Design review of a minibinder against an Rrf2 family transcriptional regulator

A tyrosine on a loop was the most distinctive residue of the site on this target, an Rrf2 family transcriptional regulator from a Planctomycetota bacterium. Around it lay several acidic side chains and a partly hydrophobic loop near the end of the chain. All structures and binding effects here were computed, not measured, and may be mistaken.

Target sequence: MLRFTRRSEYGMMALVFLARRQKGYCSVREIHGELGVPRRLLAEVLKALCKVEIVEGIRGPGGGYRLREDPYSIPLSRVVEALDGNLRITECSKGGDCRWLDDCSIRGGMTQVAARIHGVLDDFTVAEVAFRIRQGKGPEKV

Starting binder sequence: SYNMMQDVQDFLDAYARGRDLERLLRRIMLRELLNGVTFKEFKSRMEFLRRRVRRRFSGRKLRRFERLFERYMRDPERAYREFKRRAEEARRRQ

Structure prediction before any mutation:
């Protein structure tokens, strides 16, 4: 089944929270209090996002995490890859051994499908998840 | 608080309807500066607009946008200072 992991979901929720706060550092306790994401998992996710420089942390009283990059420039693919590695559709694409690797009848086609799905994640950013838009005409003269 | 996402959607919809591209582009730059974005944010958000236009349009509409966008963003610091000044002027009139 094609879906985000809970790790990627929690990471996305944390990033949306930080994006909406805009300034200042947010502690794990503060984020947990607002989102209900378990503190241990939240800390793990934020540390992983720090490793790839999507967020930055500061130690000590008043410390915590904040976005290091503008949410309008953070592709969803970077978030997912930081938390779960590459998106995989088939067992072959997970980097494991496949009994049909040399004679796989669908590999070429499924590779193209996987690339299109990854392309969607590249094309959308954290800002597009964090900030709602009104559908339909937002007329020039309303 | 300020949310560029709606401004980008309004830009895309207006351009699809044939509104004047340069007026649309200048308006969104002005709104960014009226809301006090930094130079780094300005660059990031203008690139976001470019990606959204590339997602929505192709052919002549895309080529027209790319040409105009490059004219303004060839020197992004100059564009930023110009629209920051215009934003300050607009505030004084209110």
């Amino acid at each position: 089944m094609l879906r985000f992991t809970r790790r990627s979901e929690y990471g996305m929720m944390a990033l949306v929270f930080l994006a909406r706060r805009q300034k200042g550092y947010c502690s794990v306790r503060e984020i947990h209090g607002e989102l209900g994401v378990p503190r241990r998992l939240l800390a793990e996710v934020l540390k992983a996002l720090c490793k790839v420089e999507i967020v930055e942390g500061i130690r000590g009283p008043g410390g915590g995490y904040r976005l290091r990059e503008d949410p309008y420039s953070i592709p969803l693919s970077r978030v997912v890859e930081a938390l779960d590695g590459n998106l995989r559709i088939t067992e072959c694409s997970k980097g494991g051994d496949c009994r049909w690797l040399d004679d796989c009848s669908i590999r070429g086609g499924m590779t193209q499908v996987a690339a299109r799905i990854h392309g969607v994640l590249d094309d959308f950013t954290v800002a597009e998840v964090a900030f709602r838009i009104r559908q339909g005409k937002g007329p020039e003269k309303v | 608080s300020y949310n560029m996402m709606q401004d980008v959607q309004d830009f895309l919809d207006a351009y699809a309807r044939g509104r004047d591209l340069e007026r649309l582009l200048r308006r969104i730059m002005l709104r960014e500066l009226l809301n006090g974005v930094t130079f780094k944010e300005f660059k990031s958000r203008m690139e976001f607009l470019r990606r959204r236009v590339r997602r929505r349009f192709s052919g002549r509409k895309l080529r027209r946008f790319e040409r105009l966008f490059e004219r303004y963003m060839r020197d992004p610091e100059r564009a930023y200072r110009e629209f920051k000044r215009r934003a300050e002027e607009a505030r004084r009139r209110q």

The 94-residue binder met that tyrosine, target Y72, with its first and third helices. Helix 1 also reached the target loop from F131 to R134, while helix 3 faced target D70, D123 and E128. Each round was built on the best design so far and compared with it. All swaps refer to the binder.

Round 1. M5I/Q6N/F48M ranked far lower than the starting design and was dropped. No reliable bound structure emerged. In helix 1, M5 had rested against target Y72, A127, E128 and I133, and Q6 had hydrogen-bonded to the backbone of target R134. In helix 3, F48 had covered target Y72, T125 and E128. Branching at 5, shorter reach at 6 and the missing ring at 48 could each have spoiled the fit.

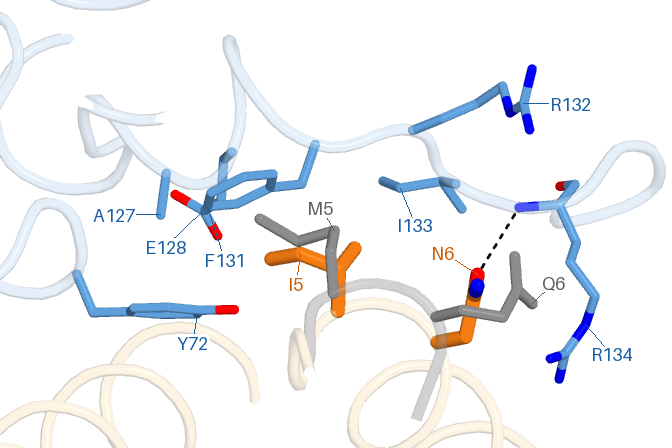
M5I and Q6N are shown near target Y72, E128, I133 and R134, with old side chains in gray, new ones in orange and target residues in blue. Throughout, dashed lines are the polar contacts of just the one model drawn; a bond that most other predictions lack is treated as absent in the text.

Round 2. M4F/L34E/E41Q was a much better predicted binder and became the best design so far. At the start of helix 1, F4 packed against target Y72 as M4 had, though without its backbone hydrogen bond. Position 34 in helix 2 stayed off the target, and position 41 in helix 3 still only grazed target D70. Pairing aromatic rings may have helped, as may removing a negative charge near D70, but neither swap was tested alone. The contacts did not account for so large a gain, since binder S1 lost its hydrogen bond to target Q22, N3 its packing on target F131, and R55 its salt bridge to target D123.

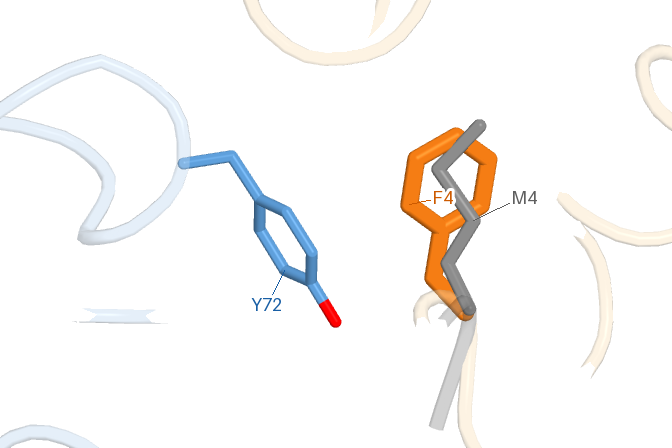
M4F is shown beside target Y72.

Round 3. F4M/Q6L/F48I/R52V came out far behind in the prediction and was discarded. The complex could not be modelled with confidence. The swaps removed the rings of F4 and F48 from target Y72 and made Q6, which lay against target I133 and R134, nonpolar. Valine also could not replace the salt bridge from R52 in helix 3 to target E128. Aromatic packing and charge pairing went together, so their shares of the loss were unknown.

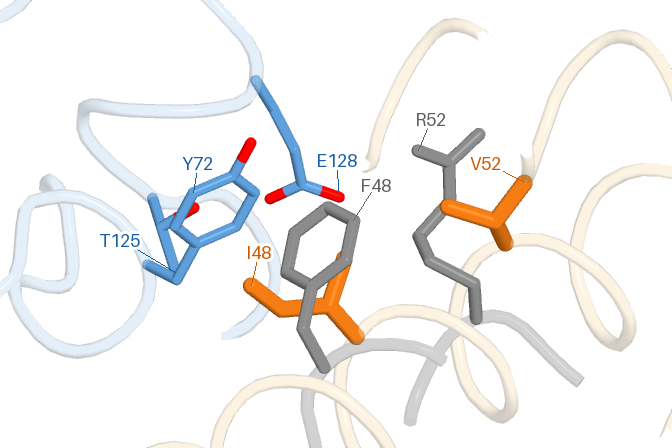
F48I and R52V are shown with target Y72, T125 and E128.

Round 4. R17F/R45S/R51T/R52D was computed to be strongly unfavorable and was not kept. Its placement on the target was uncertain. In helix 3, R45 had packed against target D70 and Y72 and formed a salt bridge with D70, which serine was too short and uncharged to reproduce. D52 put an acid where arginine had paired with target E128. These were likelier causes than the swaps at R17 in helix 1, by now without a stable contact, or R51 in helix 3, which only brushed the target.

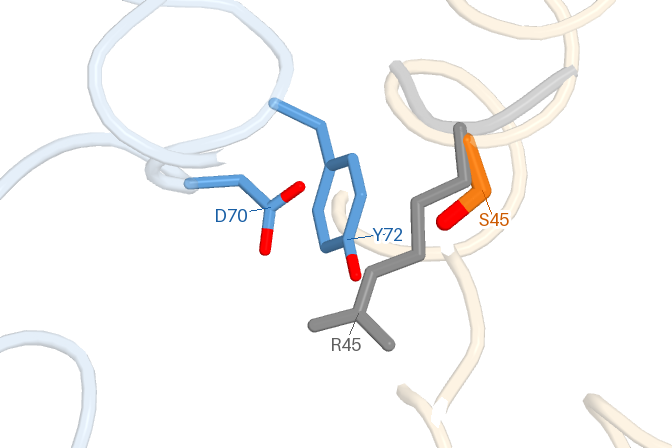
R45S is shown near target D70 and Y72, with the variant laid onto the earlier design's pose.

Round 5. Q9E/L33V/R45K/K61R ranked far lower and was set aside. No dependable pose was found. Binder L33 and K61, in helices 2 and 4, had made no lasting contact. Lysine kept the charge at 45 but lacked the flat guanidinium group of arginine, which may have suited both target D70 and Y72. Alternatively, the new charge at 9 in helix 1 may have sat poorly where glutamine had touched the hydrophobic target I133.

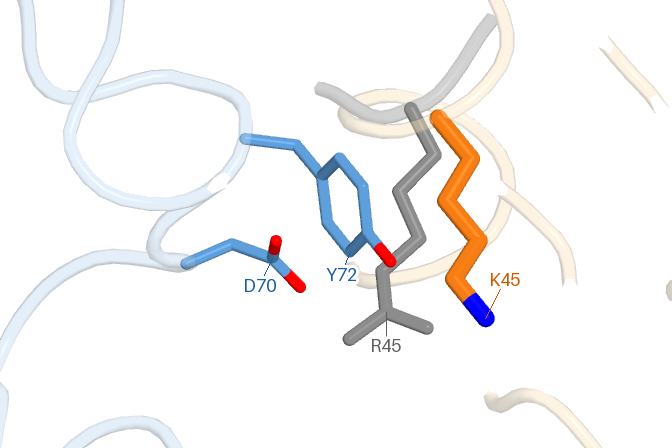
R45K is shown with target D70 and Y72.

Round 6. M5L/Q6Y/D10W/F48M was expected to hurt binding badly and went no further. The prediction gave no trustworthy arrangement of the chains. M5 had been central, with a backbone hydrogen bond to target Y72 and packing on Y72, A127, E128, F131 and I133. Leucine was a conservative replacement, whereas tyrosine added bulk at 6 beside target I133 and R134, and methionine again removed the ring at 48. Binder D10 in helix 1 had held no regular contact.

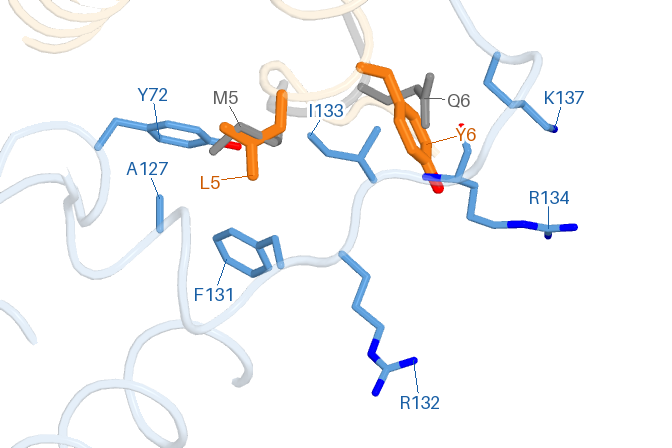
M5L and Q6Y are shown among target Y72, F131, I133 and R134.

Round 7. Q9K/R17Q/S44D/R51I was a far poorer predicted binder and was dropped. It had no convincing bound structure. S44 in helix 3 had hydrogen-bonded to target D70, and aspartate there would probably have set like charges side by side. Lysine at 9 also brought a charge to target I133. Binder R17 and R51 had offered little direct contact, though replacing them removed positive charge from a binder facing an acidic patch.

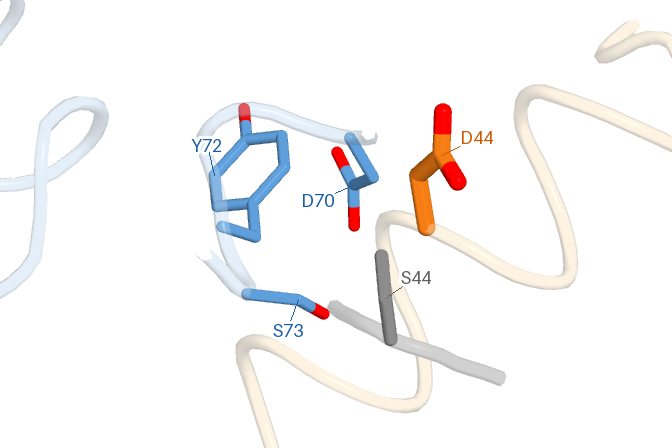
S44D is shown near target D70, Y72 and S73.

Round 8. N3T/Q9N/Q41R/F48Q came out well behind in the prediction, by a large margin, and was rejected. The binding mode was unresolved. N3, just before helix 1, had hydrogen-bonded to the backbone of target R132, Q9 had touched target I133, and Q41 had skimmed target D70. F48Q was a plausible cause, because a polar amide could hardly supply the broad surface that phenylalanine had laid across target Y72, T125 and E128.

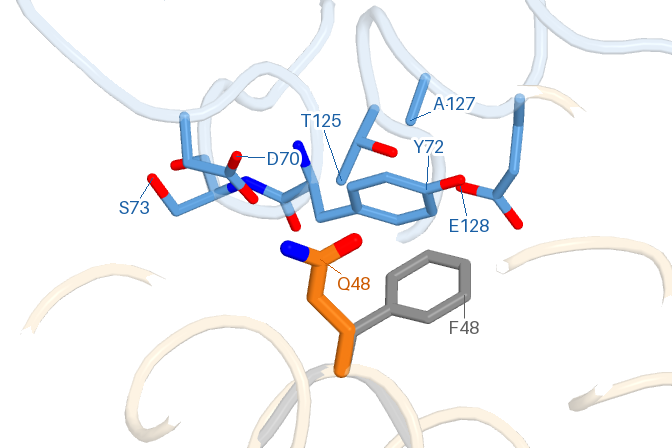
F48Q is shown near target Y72, T125 and E128, with the variant laid onto the earlier design's pose.

Round 9. Q6N/R19N/Q41R ranked much lower and was not carried forward. N6 kept the hydrogen bond and packing with target R134 but no longer touched target I133, and binder M5 lost I133 as well. Position 19, in a binder loop, stayed clear of the target. R41 now packed on target D70, and salt bridges appeared from binder D10 to target R134 and from binder R55 to target D123. That the design still fell suggested that covering I133 mattered more than adding peripheral charge pairs.

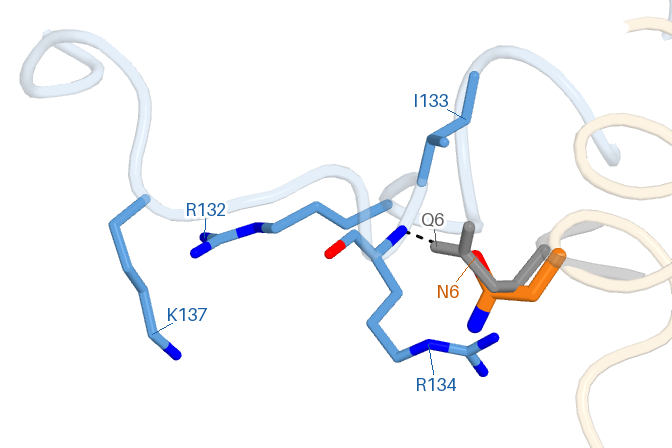
Q6N is shown with target R132, I133 and R134.

Round 10. S44D/R45K/F48Q/R51Y was computed to be highly unfavorable and was discarded. No credible complex was obtained. All of these swaps lay along helix 3, where S44 and R45 had held target D70, F48 had covered target Y72, and R51 had made only glancing contact. Charge repulsion at D70 and poorer packing on Y72 were both plausible, and a new ring at 51 did not rescue the combination.

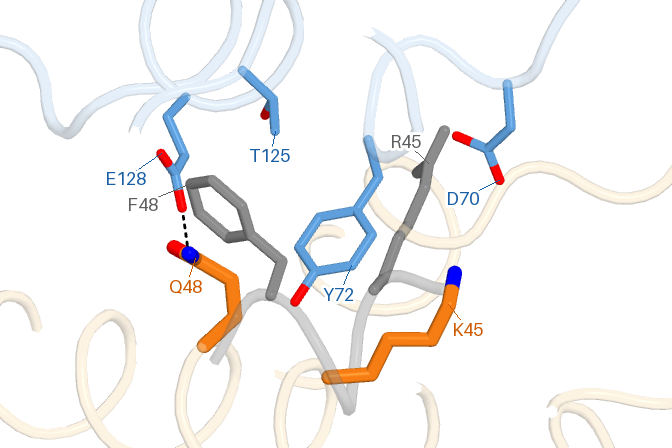
F48Q and R45K are shown with target D70, Y72, T125 and E128.

Round 11. F4M/M5L/R19E/E70R was a poorer predicted binder and was left behind. M4 still packed on target Y72. L5 retained the backbone hydrogen bond to Y72 and packing on target E128, F131 and I133, but its packing on Y72 and A127 was gone. Binder Q6 also stopped packing on target R134, and S44 lost its hydrogen bond to target D70. Binder positions 19 and 70, the latter in helix 4, stayed outside the interface. A looser fit around Y72 may have contributed.

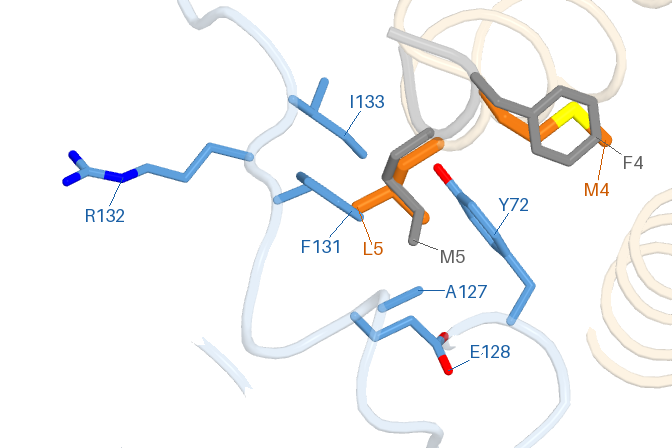
M5L and F4M are shown near target Y72, A127, F131 and I133.

Round 12. F4M/R19E/A90I ranked lower and was not adopted. M4 packed on target Y72 and regained its backbone hydrogen bond, while binder N3 traded its hydrogen bond to target R132 for packing on F131. Neither position 19 nor position 90, in helix 5, settled against the target. The contacts gave no clear reason for the decline. With rounds 2 and 11, it pointed toward a preference for phenylalanine at 4, although R19E accompanied the reversal both here and in round 11.

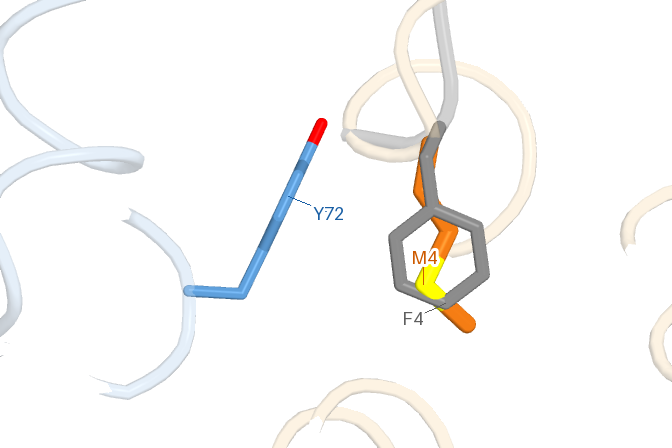
F4M is shown beside target Y72.

Round 13. Q6Y/R45Q/R51M was expected to hurt greatly and was dropped. The model could not place the binder reliably. Glutamine at 45 could still donate hydrogen bonds, but could not form the salt bridge arginine had made with target D70. Tyrosine may again have been too bulky for the place of Q6 against target I133 and R134. R51 had only lightly touched target Y72, D123 and T125, making its swap a less obvious cause.

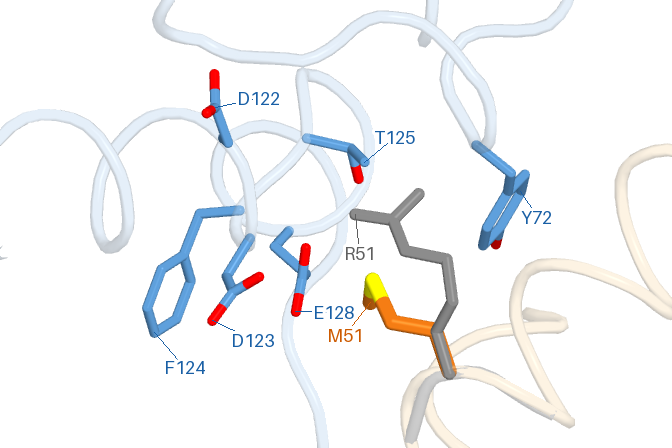
R51M is shown near target Y72, D123 and T125, with the variant laid onto the earlier design's pose.

Round 14. M5L/Q9W/E32M/E70R came out ahead in the prediction and became the best design so far. W9 kept the contact with target I133 and extended to Q135. L5 gave up target A127 but, unlike in round 11, packed on Y72 as well as E128, F131 and I133, keeping the backbone hydrogen bond. Binder positions 32, in helix 2, and 70 had no persistent contact, and R55 lost its packing on target F124 and its salt bridge to E128. Since M5L and E70R had also appeared in a lower-ranked design, the broad tryptophan ring was a likely contributor, though it was never isolated.

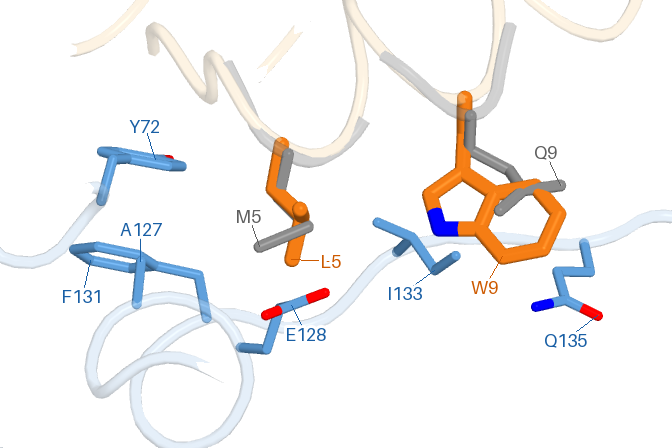
M5L and Q9W are shown with target Y72, F131, I133 and Q135.

Round 15. A16M/R45E/F48L/R56V was computed to be very unfavorable and was set aside. Its bound position remained in doubt. Binder A16 in helix 1 and R56 in helix 3 had not been regular interface residues. The likelier trouble was reversing the charge at 45 opposite target D70, or replacing the F48 ring over target Y72 with leucine, which was hydrophobic but smaller and not flat.

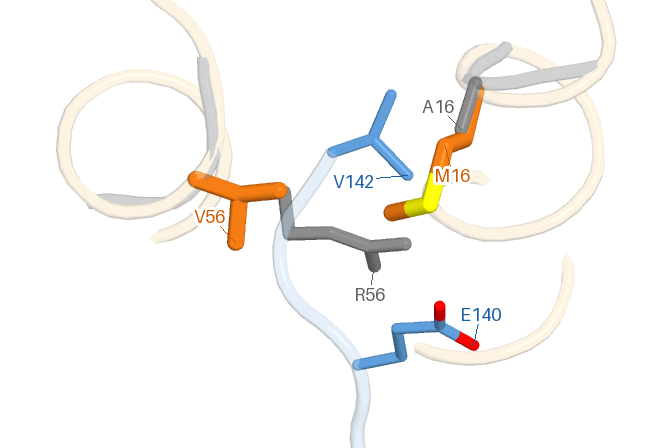
A16M and R56V are shown with target E140 and V142, with the variant laid onto the earlier design's pose.

Round 16. L5E/Q41K/R45M/R52M was a much poorer predicted binder and was not kept. No well-supported pose resulted. Glutamate at 5 would have placed a charge among target Y72, F131 and I133 and close to the acidic E128. Methionines at 45 and 52 retained long side chains but could not form the salt bridges to target D70 and E128. Any compensation from lysine at 41, on the fringe of D70, fell short.

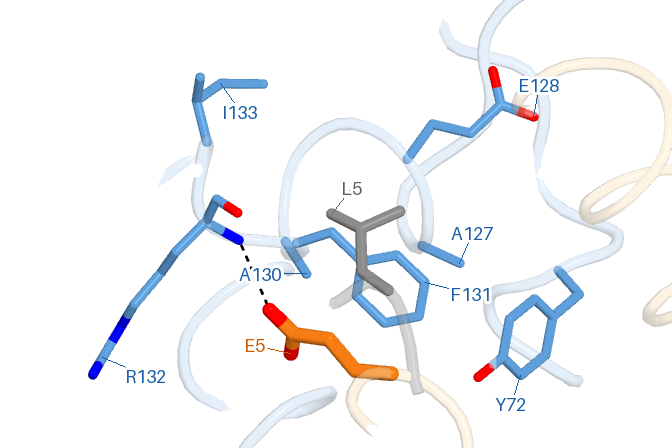
L5E is shown among target Y72, E128, F131 and I133.

The best design overall came from round 14 and carried M4F/M5L/Q9W/E32M/L34E/E41Q/E70R. It ranked far higher than the start, and its interface was predicted with confidence.

Final binder sequence: SYNFLQDVWDFLDAYARGRDLERLLRRIMLRMLENGVTFKQFKSRMEFLRRRVRRRFSGRKLRRFERLFRRYMRDPERAYREFKRRAEEARRRQ

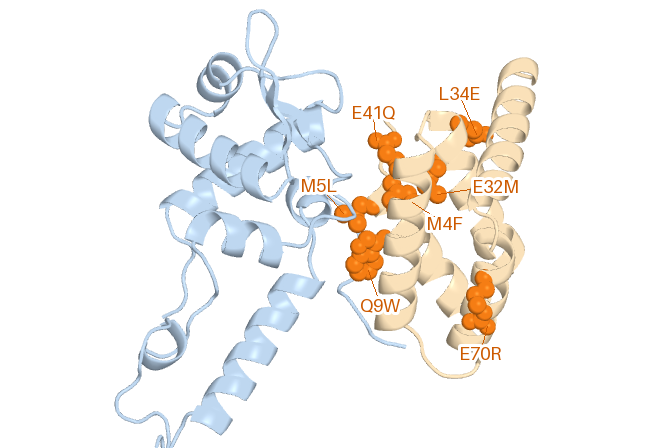
The whole final complex is shown with the target in pale blue, the binder in pale orange and the side chains that differ from the start as orange spheres.

The predictions favored a binder that surrounded target Y72 and covered target I133. In helix 1, that meant phenylalanine at 4, unbranched methionine or the leucine of the final design at 5, glutamine at 6 to touch I133 while bonding to the R134 backbone, and tryptophan at 9 spanning I133 and Q135. In helix 3, they favored phenylalanine at 48 over Y72, with serine at 44 and arginine at 45 for target D70, and arginine at 52 for target E128. At the edges of the final interface, binder N3, R51 and R55 hydrogen-bonded to the backbones of target R132, Y72 and D123, respectively.

The predictions disfavored designs with acids facing target D70 or E128, charges at binder positions 5 or 9, or no ring at 48, and extra peripheral salt bridges did not offset lost packing on I133. Every design that replaced binder Q6, S44, R45, F48 or R52 ranked far lower. Because swaps always came in groups, these were patterns across designs, and the predicted worth of any single residue remained uncertain.